The target is a KOW domain-containing protein from Sordariomyceta, with this sequence: MVKVTNKTLHSSRRKSRKAHFGAPSSVRRNIMSAPLSKELREKYNVRSIPIRKDDEVQIVRGSNKDKEGKVTSVYRLKYVIHVERVTREKTTGASVPLGIHPSNVVITKLKLDKDREDILARIKAGRVTSGKAKSSE

The starting binder is a nanobody (VHH) of 119 residues: EVQLVESGGGLVQPGGSLRLSCAASGFDFDDYSFSWVRQAPGKGLEWIGRIFSGGNTKYNPSLQSLVTISRDNSKNTLYLQMNSLRAEDTATYYCARHIRGYGNSMDYWGQGTTVTVSS

Co-folded model of the target and the binder:
């Protein structure tokens, strides 16, 4: 079995490196965002937000659909979260948390603190007062 | 203590509409999802629909055009709006609280409110 990823044309390798350099920010920040529930979107005028530990979520896709619980862990590198009581049982009897992708959940209750309230206020203000003008990005 | 109390049942004519209420107390209403379930005389339980803590709903496909479930978290109250009622909608209607972290399991039920659809 040969997975030949480099067909040996030098111009192909140069064009590949050029495309990589030509988009130095092609690796955007990975933001683990999840959509807000309809109620929260209406309340805060925000469609999605980066998910945090202690947020409440409903799983809306997959075999764990319709389960609701608190986020116990956020693994940004693996792009998964753990949700309270959402586990699988090993044959040894041990319970291990299931990794749930944020795209498969909806946030139903936000863990609020000063930083989170500031983020929500900025998003809300940006939609109302400066929605027509893009900021530096 | 957890309490769920249904109200709003009664006699209604065919084609009519009715809104049932379910008042909840003894727990944090905002954190739970709820179902409406009905039982016609001599029949088994029939699931009507569910409203999740975030406000989204799921319905029994055979009933979805006739019913709407809503919640008012400020009043700790769940509602069932029923339209175009028929004789076969005569039943006792229950609200039930879902267990957190479980799919379809319900741990507390109200005592029920009876709806009779009769010409």
């Amino acid at each position: 079995m040969v997975k030949v990823t480099n067909k040996t044309l030098h111009s192909s390798r140069r064009k590949s490196r050029k495309a990589h350099f030509g988009a130095p920010s092609s690796v955007r920040r990975n933001i683990m965002s999840a959509p807000l529930s309809k109620e929260l979107r209406e309340k805060y005028n925000v469609r999605s937000i980066p998910i945090r530990k202690d947020d409440e979520v409903q799983i809306v896709r997959g075999s764990n659909k319709d389960k609701e619980g608190k986020v116990t862990s956020v693994y940004r590198l693996k792009y998964v979260i753990h949700v309270e009581r959402v586990t699988r049982e090993k044959t040894t009897g041990a319970s291990v948390p299931l990794g749930i992708h944020p795209s498969n959940v909806v946030i139903t209750k936000l863990k609020l603190d000063k930083d989170r309230e500031d983020i929500l206020a900025r998003i809300k203000a940006g939609r109302v007062t400066s929605g027509k003008a893009k900021s530096s990005e | 203590e957890v309490q769920l109390v249904e109200s709003g049942g009664g006699l209604v004519q065919p084609g009519g509409s009715l809104r049932l209420s379910c008042a909840a107390s003894g727990f944090d209403f905002d954190d739970y999802s709820f179902s409406w379930v009905r039982q016609a005389p001599g029949k088994g339980l029939e699931w009507i629909g569910r409203i999740f803590s975030g406000g989204n709903t799921k319905y029994n496909p055979s009933l979805q055009s006739l019913v709407t479930i809503s919640r008012d978290n400020s009043k700790n109250t769940l509602y069932l709006q029923m339209n175009s009622l028929r004789a076969e909608d005569t039943a006792t209607y229950y609200c039930a609280r879902h267990i957190r972290g479980y799919g379809n399991s319900m741990d507390y039920w109200g005592q029920g409110t009876t709806v009779t659809v009769s010409s």

The site lies mainly on the target's strands and adjoining loops. It mixes acidic residues (Glu56, Asp66, Glu68, Glu84) with basic ones (Lys65, Lys67, Arg85, Lys109). Numbering runs sequentially along each chain and does not follow an antibody scheme. All structures and binding outcomes here are computed predictions, and none has been measured.

The nanobody uses all three of its binding loops. In CDR1, Asp28 and Asp31 form salt bridges with target Lys109, and Ser33 hydrogen-bonds to target Glu68. In CDR2, Arg50, Phe52, Ser53, Asn56 and Lys58 cover target Gln58, Asp66 and Glu68. In CDR3, Arg100 pairs with target Glu56, and Gly101 makes a backbone-to-backbone hydrogen bond with target Glu68. Each variant is built on, and compared with, the best design so far, called the baseline. Mutations always refer to the binder.

The variant p.Ser33Lys, in CDR1, is predicted to be severely damaging. Ser33 hydrogen-bonds to target Glu68, whereas the lysine variant cannot be placed reliably on the target. Lysine might seem a natural partner for glutamate, but a gap that serine already spans probably leaves little room for so long a side chain. Ser33 stays.

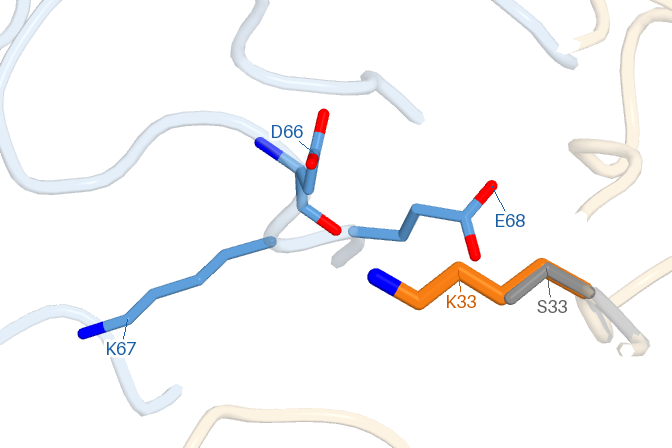
The p.Ser33Lys variant is laid onto the baseline pose, with the old side chain in gray, the new one in orange and target Asp66, Lys67 and Glu68 in blue. Here and below, any dashes link polar atoms that lie close in one sampled model; the text follows the consensus of the predictions, so the two can differ.

With p.Phe52Leu, in CDR2, the nanobody is expected to be a much weaker binder. The phenylalanine ring rests against target Gln58, Asp66 and Glu68, and no convincing complex emerges with leucine. Hydrophobicity alone seems insufficient: a flat ring may cover the carbon portions of these polar residues in a way that a branched chain cannot.

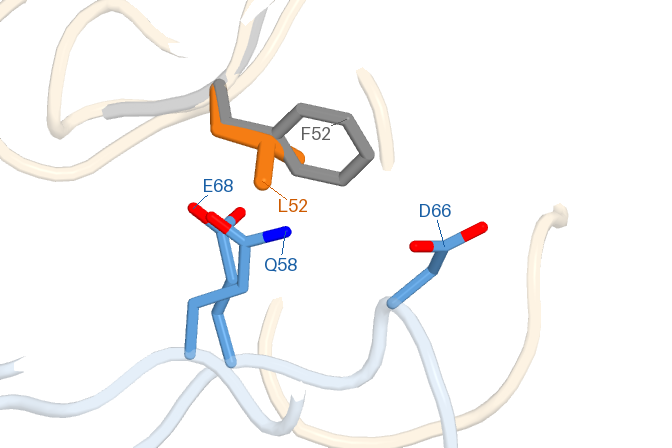
The p.Phe52Leu variant is overlaid on the baseline pose beside target Gln58, Asp66 and Glu68.

The combination p.Ser53Asp + p.Asn56Tyr + p.Gly103Val is predicted to bind far worse. In the baseline, Ser53 hydrogen-bonds to target Glu68 through both backbone and side chain, Asn56 bonds to target Gln58, and Gly103 in CDR3 grazes target Asp66 and Lys67. The variant has no dependable binding geometry. An aspartate beside target Glu68 could be repelled, and the larger side chains could crowd the interface, but these effects cannot be separated.

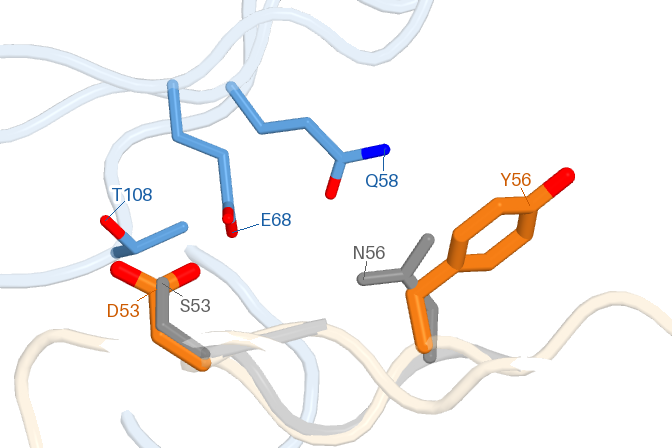
The mutations p.Ser53Asp + p.Asn56Tyr are shown on the baseline pose with target Gln58, Glu68 and Thr108.

In CDR1, p.Tyr32Ile is predicted to bind more weakly. Tyr32 makes only a marginal contact with target Glu68, yet replacing it leaves the nanobody's placement uncertain. The contacts do not explain this result, though the ring might help hold the loop in shape. The starting design remains the baseline.

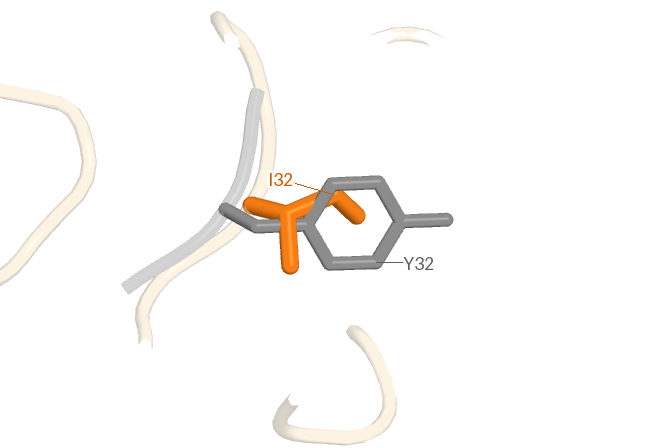
The mutation p.Tyr32Ile is shown with no target residue near enough to be drawn.

In CDR3, p.Tyr102Ser is predicted to bind more tightly. Tyrosine only brushes target Lys67, and serine makes similarly light contact with target Asp66 and Lys67. Elsewhere, binder Lys58 is no longer close to the like charge of target Lys65. Relief of that repulsion may contribute, but no new bond at position 102 accounts for the gain. Ser102 is carried into the new baseline.

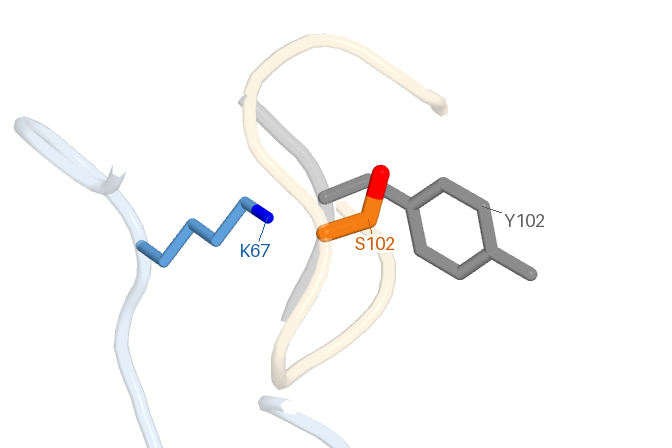
The mutation p.Tyr102Ser is shown next to target Lys67.

The variant p.Phe52Gln is far inferior by the score. It gives up the ring that lies on target Gln58, Asp66 and Glu68, and it yields no trustworthy model of the complex. Glutamine could in principle hydrogen-bond to all of these residues. Since neither it nor leucine substitutes for phenylalanine, the position appears to need a broad aromatic surface.

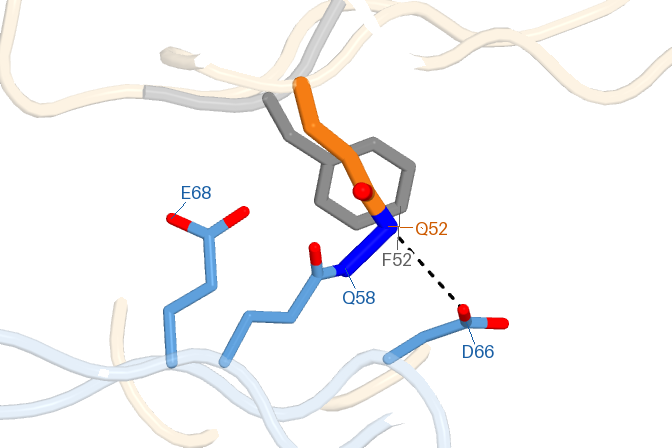
The mutation p.Phe52Gln is shown against target Gln58, Asp66 and Glu68.

Together, p.Asn56Ser + p.Arg100Leu + p.Gly103Ser are predicted to be highly damaging. In the current baseline, Arg100 forms salt bridges with target Glu56 and Glu84 and lies against target Gly69. Leucine cannot supply that charge, and Ser56 may be too short to keep the asparagine's bond to target Gln58. Gly103, which skims target Asp66 and Lys67, also gains a side chain. No clear docking arrangement remains, and any of these changes could contribute.

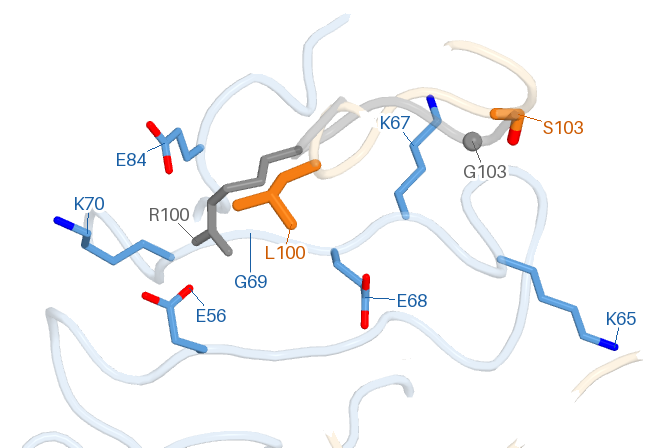
The mutations p.Arg100Leu + p.Gly103Ser are laid onto the baseline pose near target residues including Glu56, Lys67, Gly69 and Glu84.

A nanobody carrying p.Ser53Thr + p.Lys58Arg + p.Arg100Leu is expected to be a far weaker binder, and its position on the target is unresolved. The CDR2 changes are conservative. Threonine keeps a hydroxyl where Ser53 bonds to target Glu68 and Thr108, and arginine keeps the charge that pairs Lys58 with target Asp66. Suspicion therefore falls on losing the Arg100 salt bridges, although this variant does not isolate that loss.

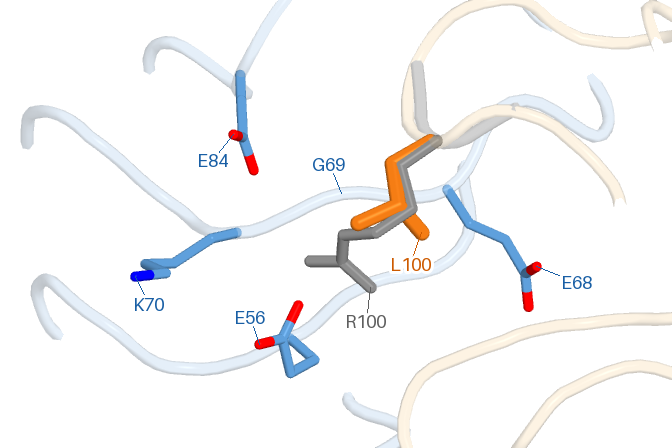
The mutation p.Arg100Leu is placed on the baseline pose among target Glu56, Glu68, Gly69, Lys70 and Glu84.

On its own, p.Arg100Asp is predicted to bind much more weakly. A long, positive side chain that reaches target Glu56 and Glu84 becomes a short, negative one, and no reliable complex results. Repulsion is plausible, but simply removing the arginine may be enough.

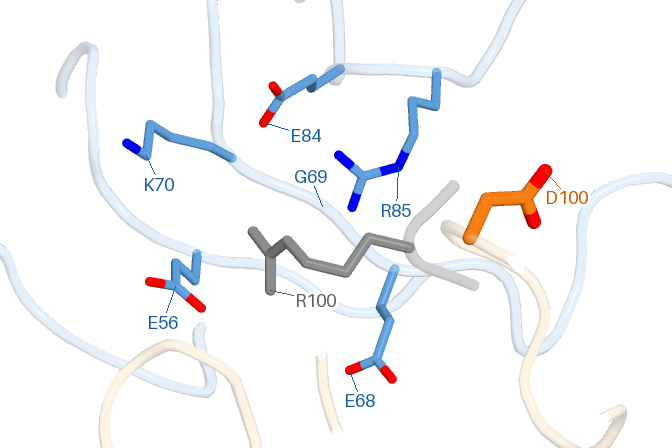
The mutation p.Arg100Asp is shown with nearby target residues, including Glu56, Gly69, Glu84 and Arg85.

The CDR2 mutation p.Arg50Lys is predicted to be very damaging. Arg50 forms a salt bridge with target Glu68 while hydrogen-bonding to the backbone of target Asp66. Lysine retains only a faint contact with that aspartate, and binder Arg100 also loses its packing against target Gly69. The charge is unchanged, so geometry is the likely cause: arginine's planar guanidinium group can engage separate partners more readily than lysine's compact amino group.

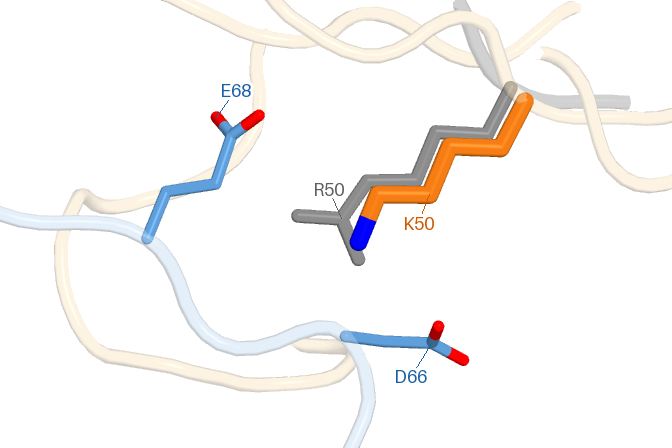
The mutation p.Arg50Lys is shown beside target Asp66 and Glu68.

Spread across the three loops, p.Asp30Gln + p.Asn56Leu + p.Ser102His is inferior by the score. Asp30 has no consistent target contact, and glutamine there only just reaches target Lys109. Leu56 stays near target Gln58 but cannot keep the hydrogen bond, while His102 touches target Asp66 and Lys67 as lightly as serine does. Binder Lys58 gains packing against target Asp66 but again approaches target Lys65. The lost hydrogen bond is a reasonable, unproven explanation, and the baseline is unchanged.

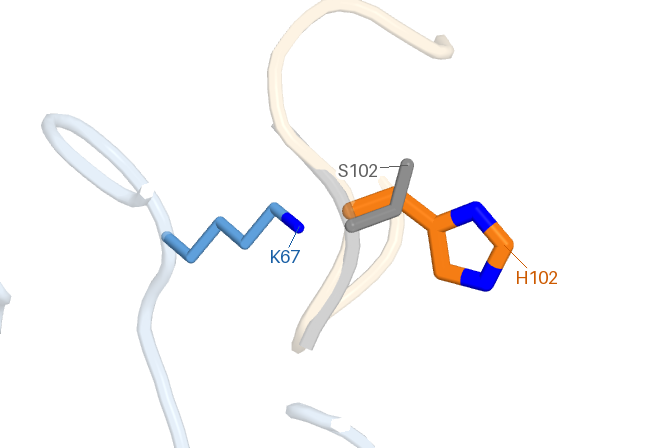
The mutation p.Ser102His is shown near target Lys67.

The variant p.Asp31Tyr + p.Ser53Lys + p.Gly101Gln is predicted to bind much worse. In the baseline, Asp31 pairs with target Lys109 while sitting near the like charge of target Glu56. Ser53 bonds to target Glu68 and Thr108, and the Gly101 backbone meets that of target Glu68. The variant has no well-defined bound state. Long side chains at the close approaches made by positions 53 and 101 could obstruct docking, but no single mutation can be blamed.

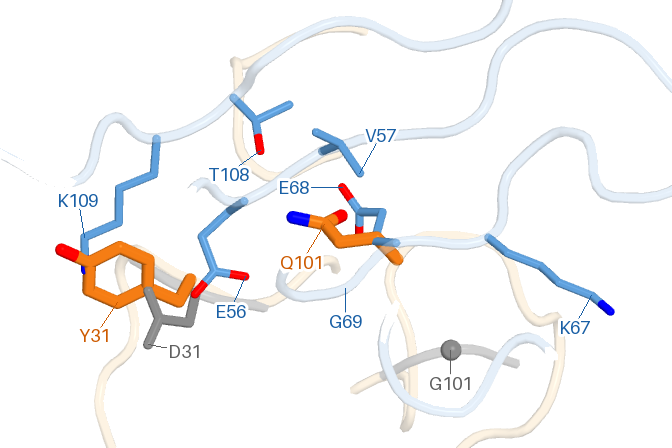
The mutations p.Asp31Tyr + p.Gly101Gln are overlaid on the baseline pose with target residues including Glu56, Glu68, Gly69 and Lys109.

With p.Arg100Tyr, the design is expected to be a much weaker binder. Tyrosine is large and can donate a hydrogen bond, but it cannot reproduce arginine's salt bridges to target Glu56 and Glu84. The prediction settles on no firm placement, suggesting that bulk and polarity do not make up for the missing charge.

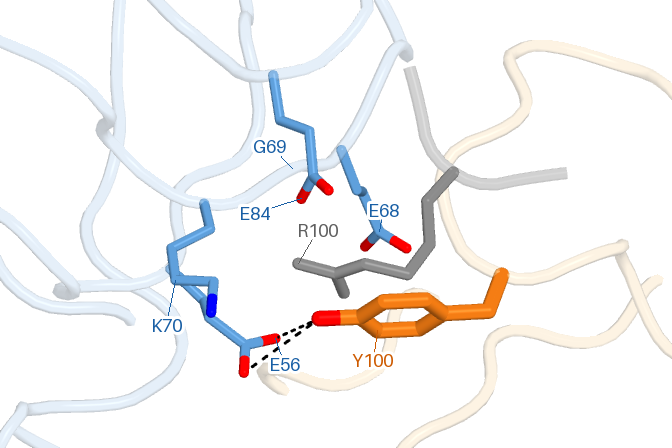
The mutation p.Arg100Tyr is shown among target Glu56, Glu68, Gly69, Lys70 and Glu84.

At the same position, p.Arg100Thr is far inferior by the score. Threonine is neutral and probably too short to reach across target Gly69 to Glu56 and Glu84, and the complex is again uncertain. Acidic, aromatic and small polar replacements all fare badly, which points to a need for arginine's combination of reach and positive charge.

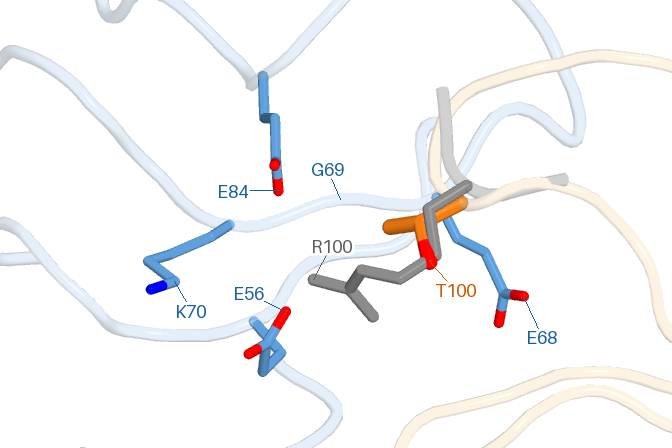
The p.Arg100Thr variant is laid onto the baseline pose beside target Glu56, Glu68, Gly69, Lys70 and Glu84.

In CDR2, p.Phe52Trp is predicted to be advantageous. Tryptophan preserves the packing against target Gln58, Asp66 and Glu68 and adds a hydrogen bond to the backbone of target Asp66. Its indole offers both an aromatic face and an NH donor, which may explain why it differs from leucine and glutamine. The gain comes despite some costs: binder Ser53 loses its hydrogen bonds to target Glu68, and binder Lys58 is once more near target Lys65. Trp52 joins Ser102 in the baseline.

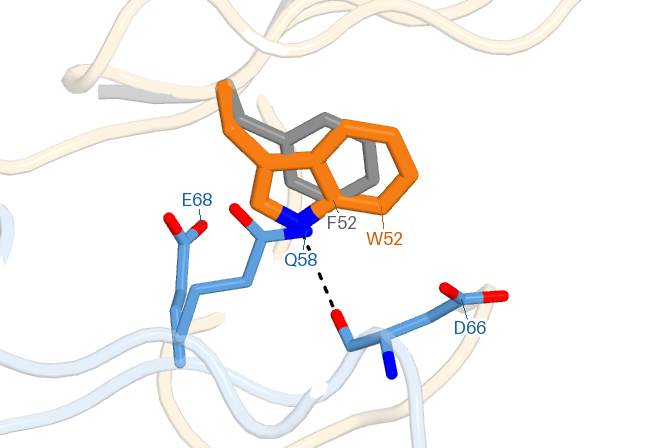
The mutation p.Phe52Trp is shown against target Gln58, Asp66 and Glu68.

The combination p.Asp31Tyr + p.Ser53Gly + p.Ser102Lys is predicted to bind better. Tyr31 gives up the aspartate's salt bridge to target Lys109, but it removes a negative charge near target Glu56 and packs against both residues. Binder Asp30 now pairs with target Lys109, while binder Asp28 ceases to. Gly53, like the serine before it, lightly contacts target Glu39 and Thr108. Lys102 grazes target Lys67 and Arg85, where serine grazes Asp66 and Lys67.

Exchanging repulsion for packing at position 31 is an attractive explanation, though it is not tested alone. The same tyrosine appears in the earlier variant with Lys53 and Gln101, so a combination's outcome need not apply to each of its members. All three mutations enter the baseline.

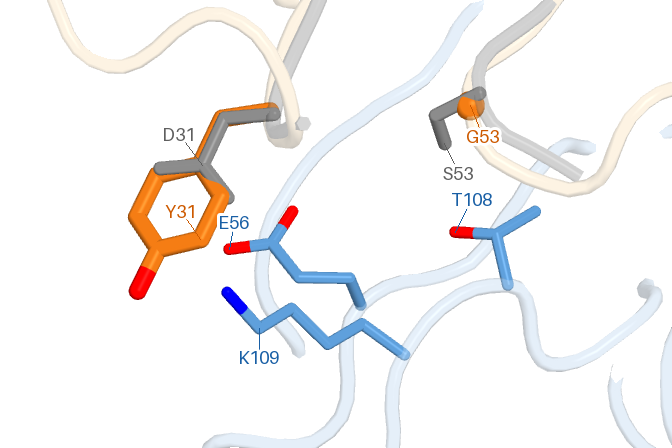
The mutations p.Asp31Tyr + p.Ser53Gly are shown with target Glu56, Thr108 and Lys109.

The variant p.Gly53Ile is predicted to bind far more weakly. Glycine hardly touches target Glu39 and Thr108, whereas isoleucine presses against target Glu68, Thr108 and Lys109. Meanwhile, binder Asp30 loses its salt bridge to target Lys109, and binder Arg50 loses its bond to the backbone of target Asp66. The branched side chain seems to gain packing at the expense of more valuable polar interactions. Gly53 stays.

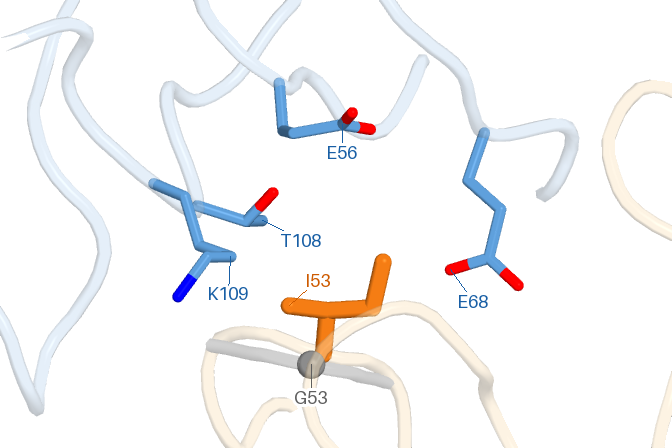
The mutation p.Gly53Ile is shown among target Glu56, Glu68, Thr108 and Lys109.

The best design overall carries p.Asp31Tyr + p.Phe52Trp + p.Ser53Gly + p.Tyr102Lys relative to the start. It is predicted to bind far better than the starting nanobody, and its interface is modelled with confidence.

Its sequence is: EVQLVESGGGLVQPGGSLRLSCAASGFDFDYYSFSWVRQAPGKGLEWIGRIWGGGNTKYNPSLQSLVTISRDNSKNTLYLQMNSLRAEDTATYYCARHIRGKGNSMDYWGQGTTVTVSS

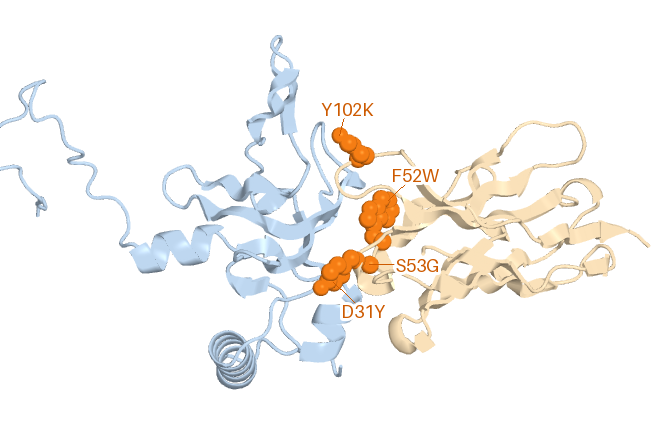
The whole final complex is shown with the target in pale blue, the binder in pale orange and the side chains that differ from the start as orange spheres.

For this target, the predictions favor a binder that meets the acidic residues with closely fitted polar groups. Target Glu68 is central, engaged by the small hydroxyl side chain of binder Ser33, the guanidinium of Arg50 and the backbone of Gly101. Binder position 100 does best with arginine, which bridges target Glu56 and Glu84. Position 52 calls for an aromatic ring over target Gln58, Asp66 and Glu68, preferably tryptophan with its added hydrogen bond.

Other preferences rest on combined mutations and are less certain. The favored binder keeps Asn56 for target Gln58 and Lys58 for target Asp66, and it sets Asp30 and Tyr31 against target Lys109. Position 102 makes only light contact and appears to allow more variety.

The predictions argue against lysine at binder positions 33 and 50, isoleucine in place of Tyr32, a nonaromatic side chain at 52, and a neutral or acidic one at 100. They also favor keeping position 53 small, since bulk there appears to disturb the neighboring bonds that carry the interface.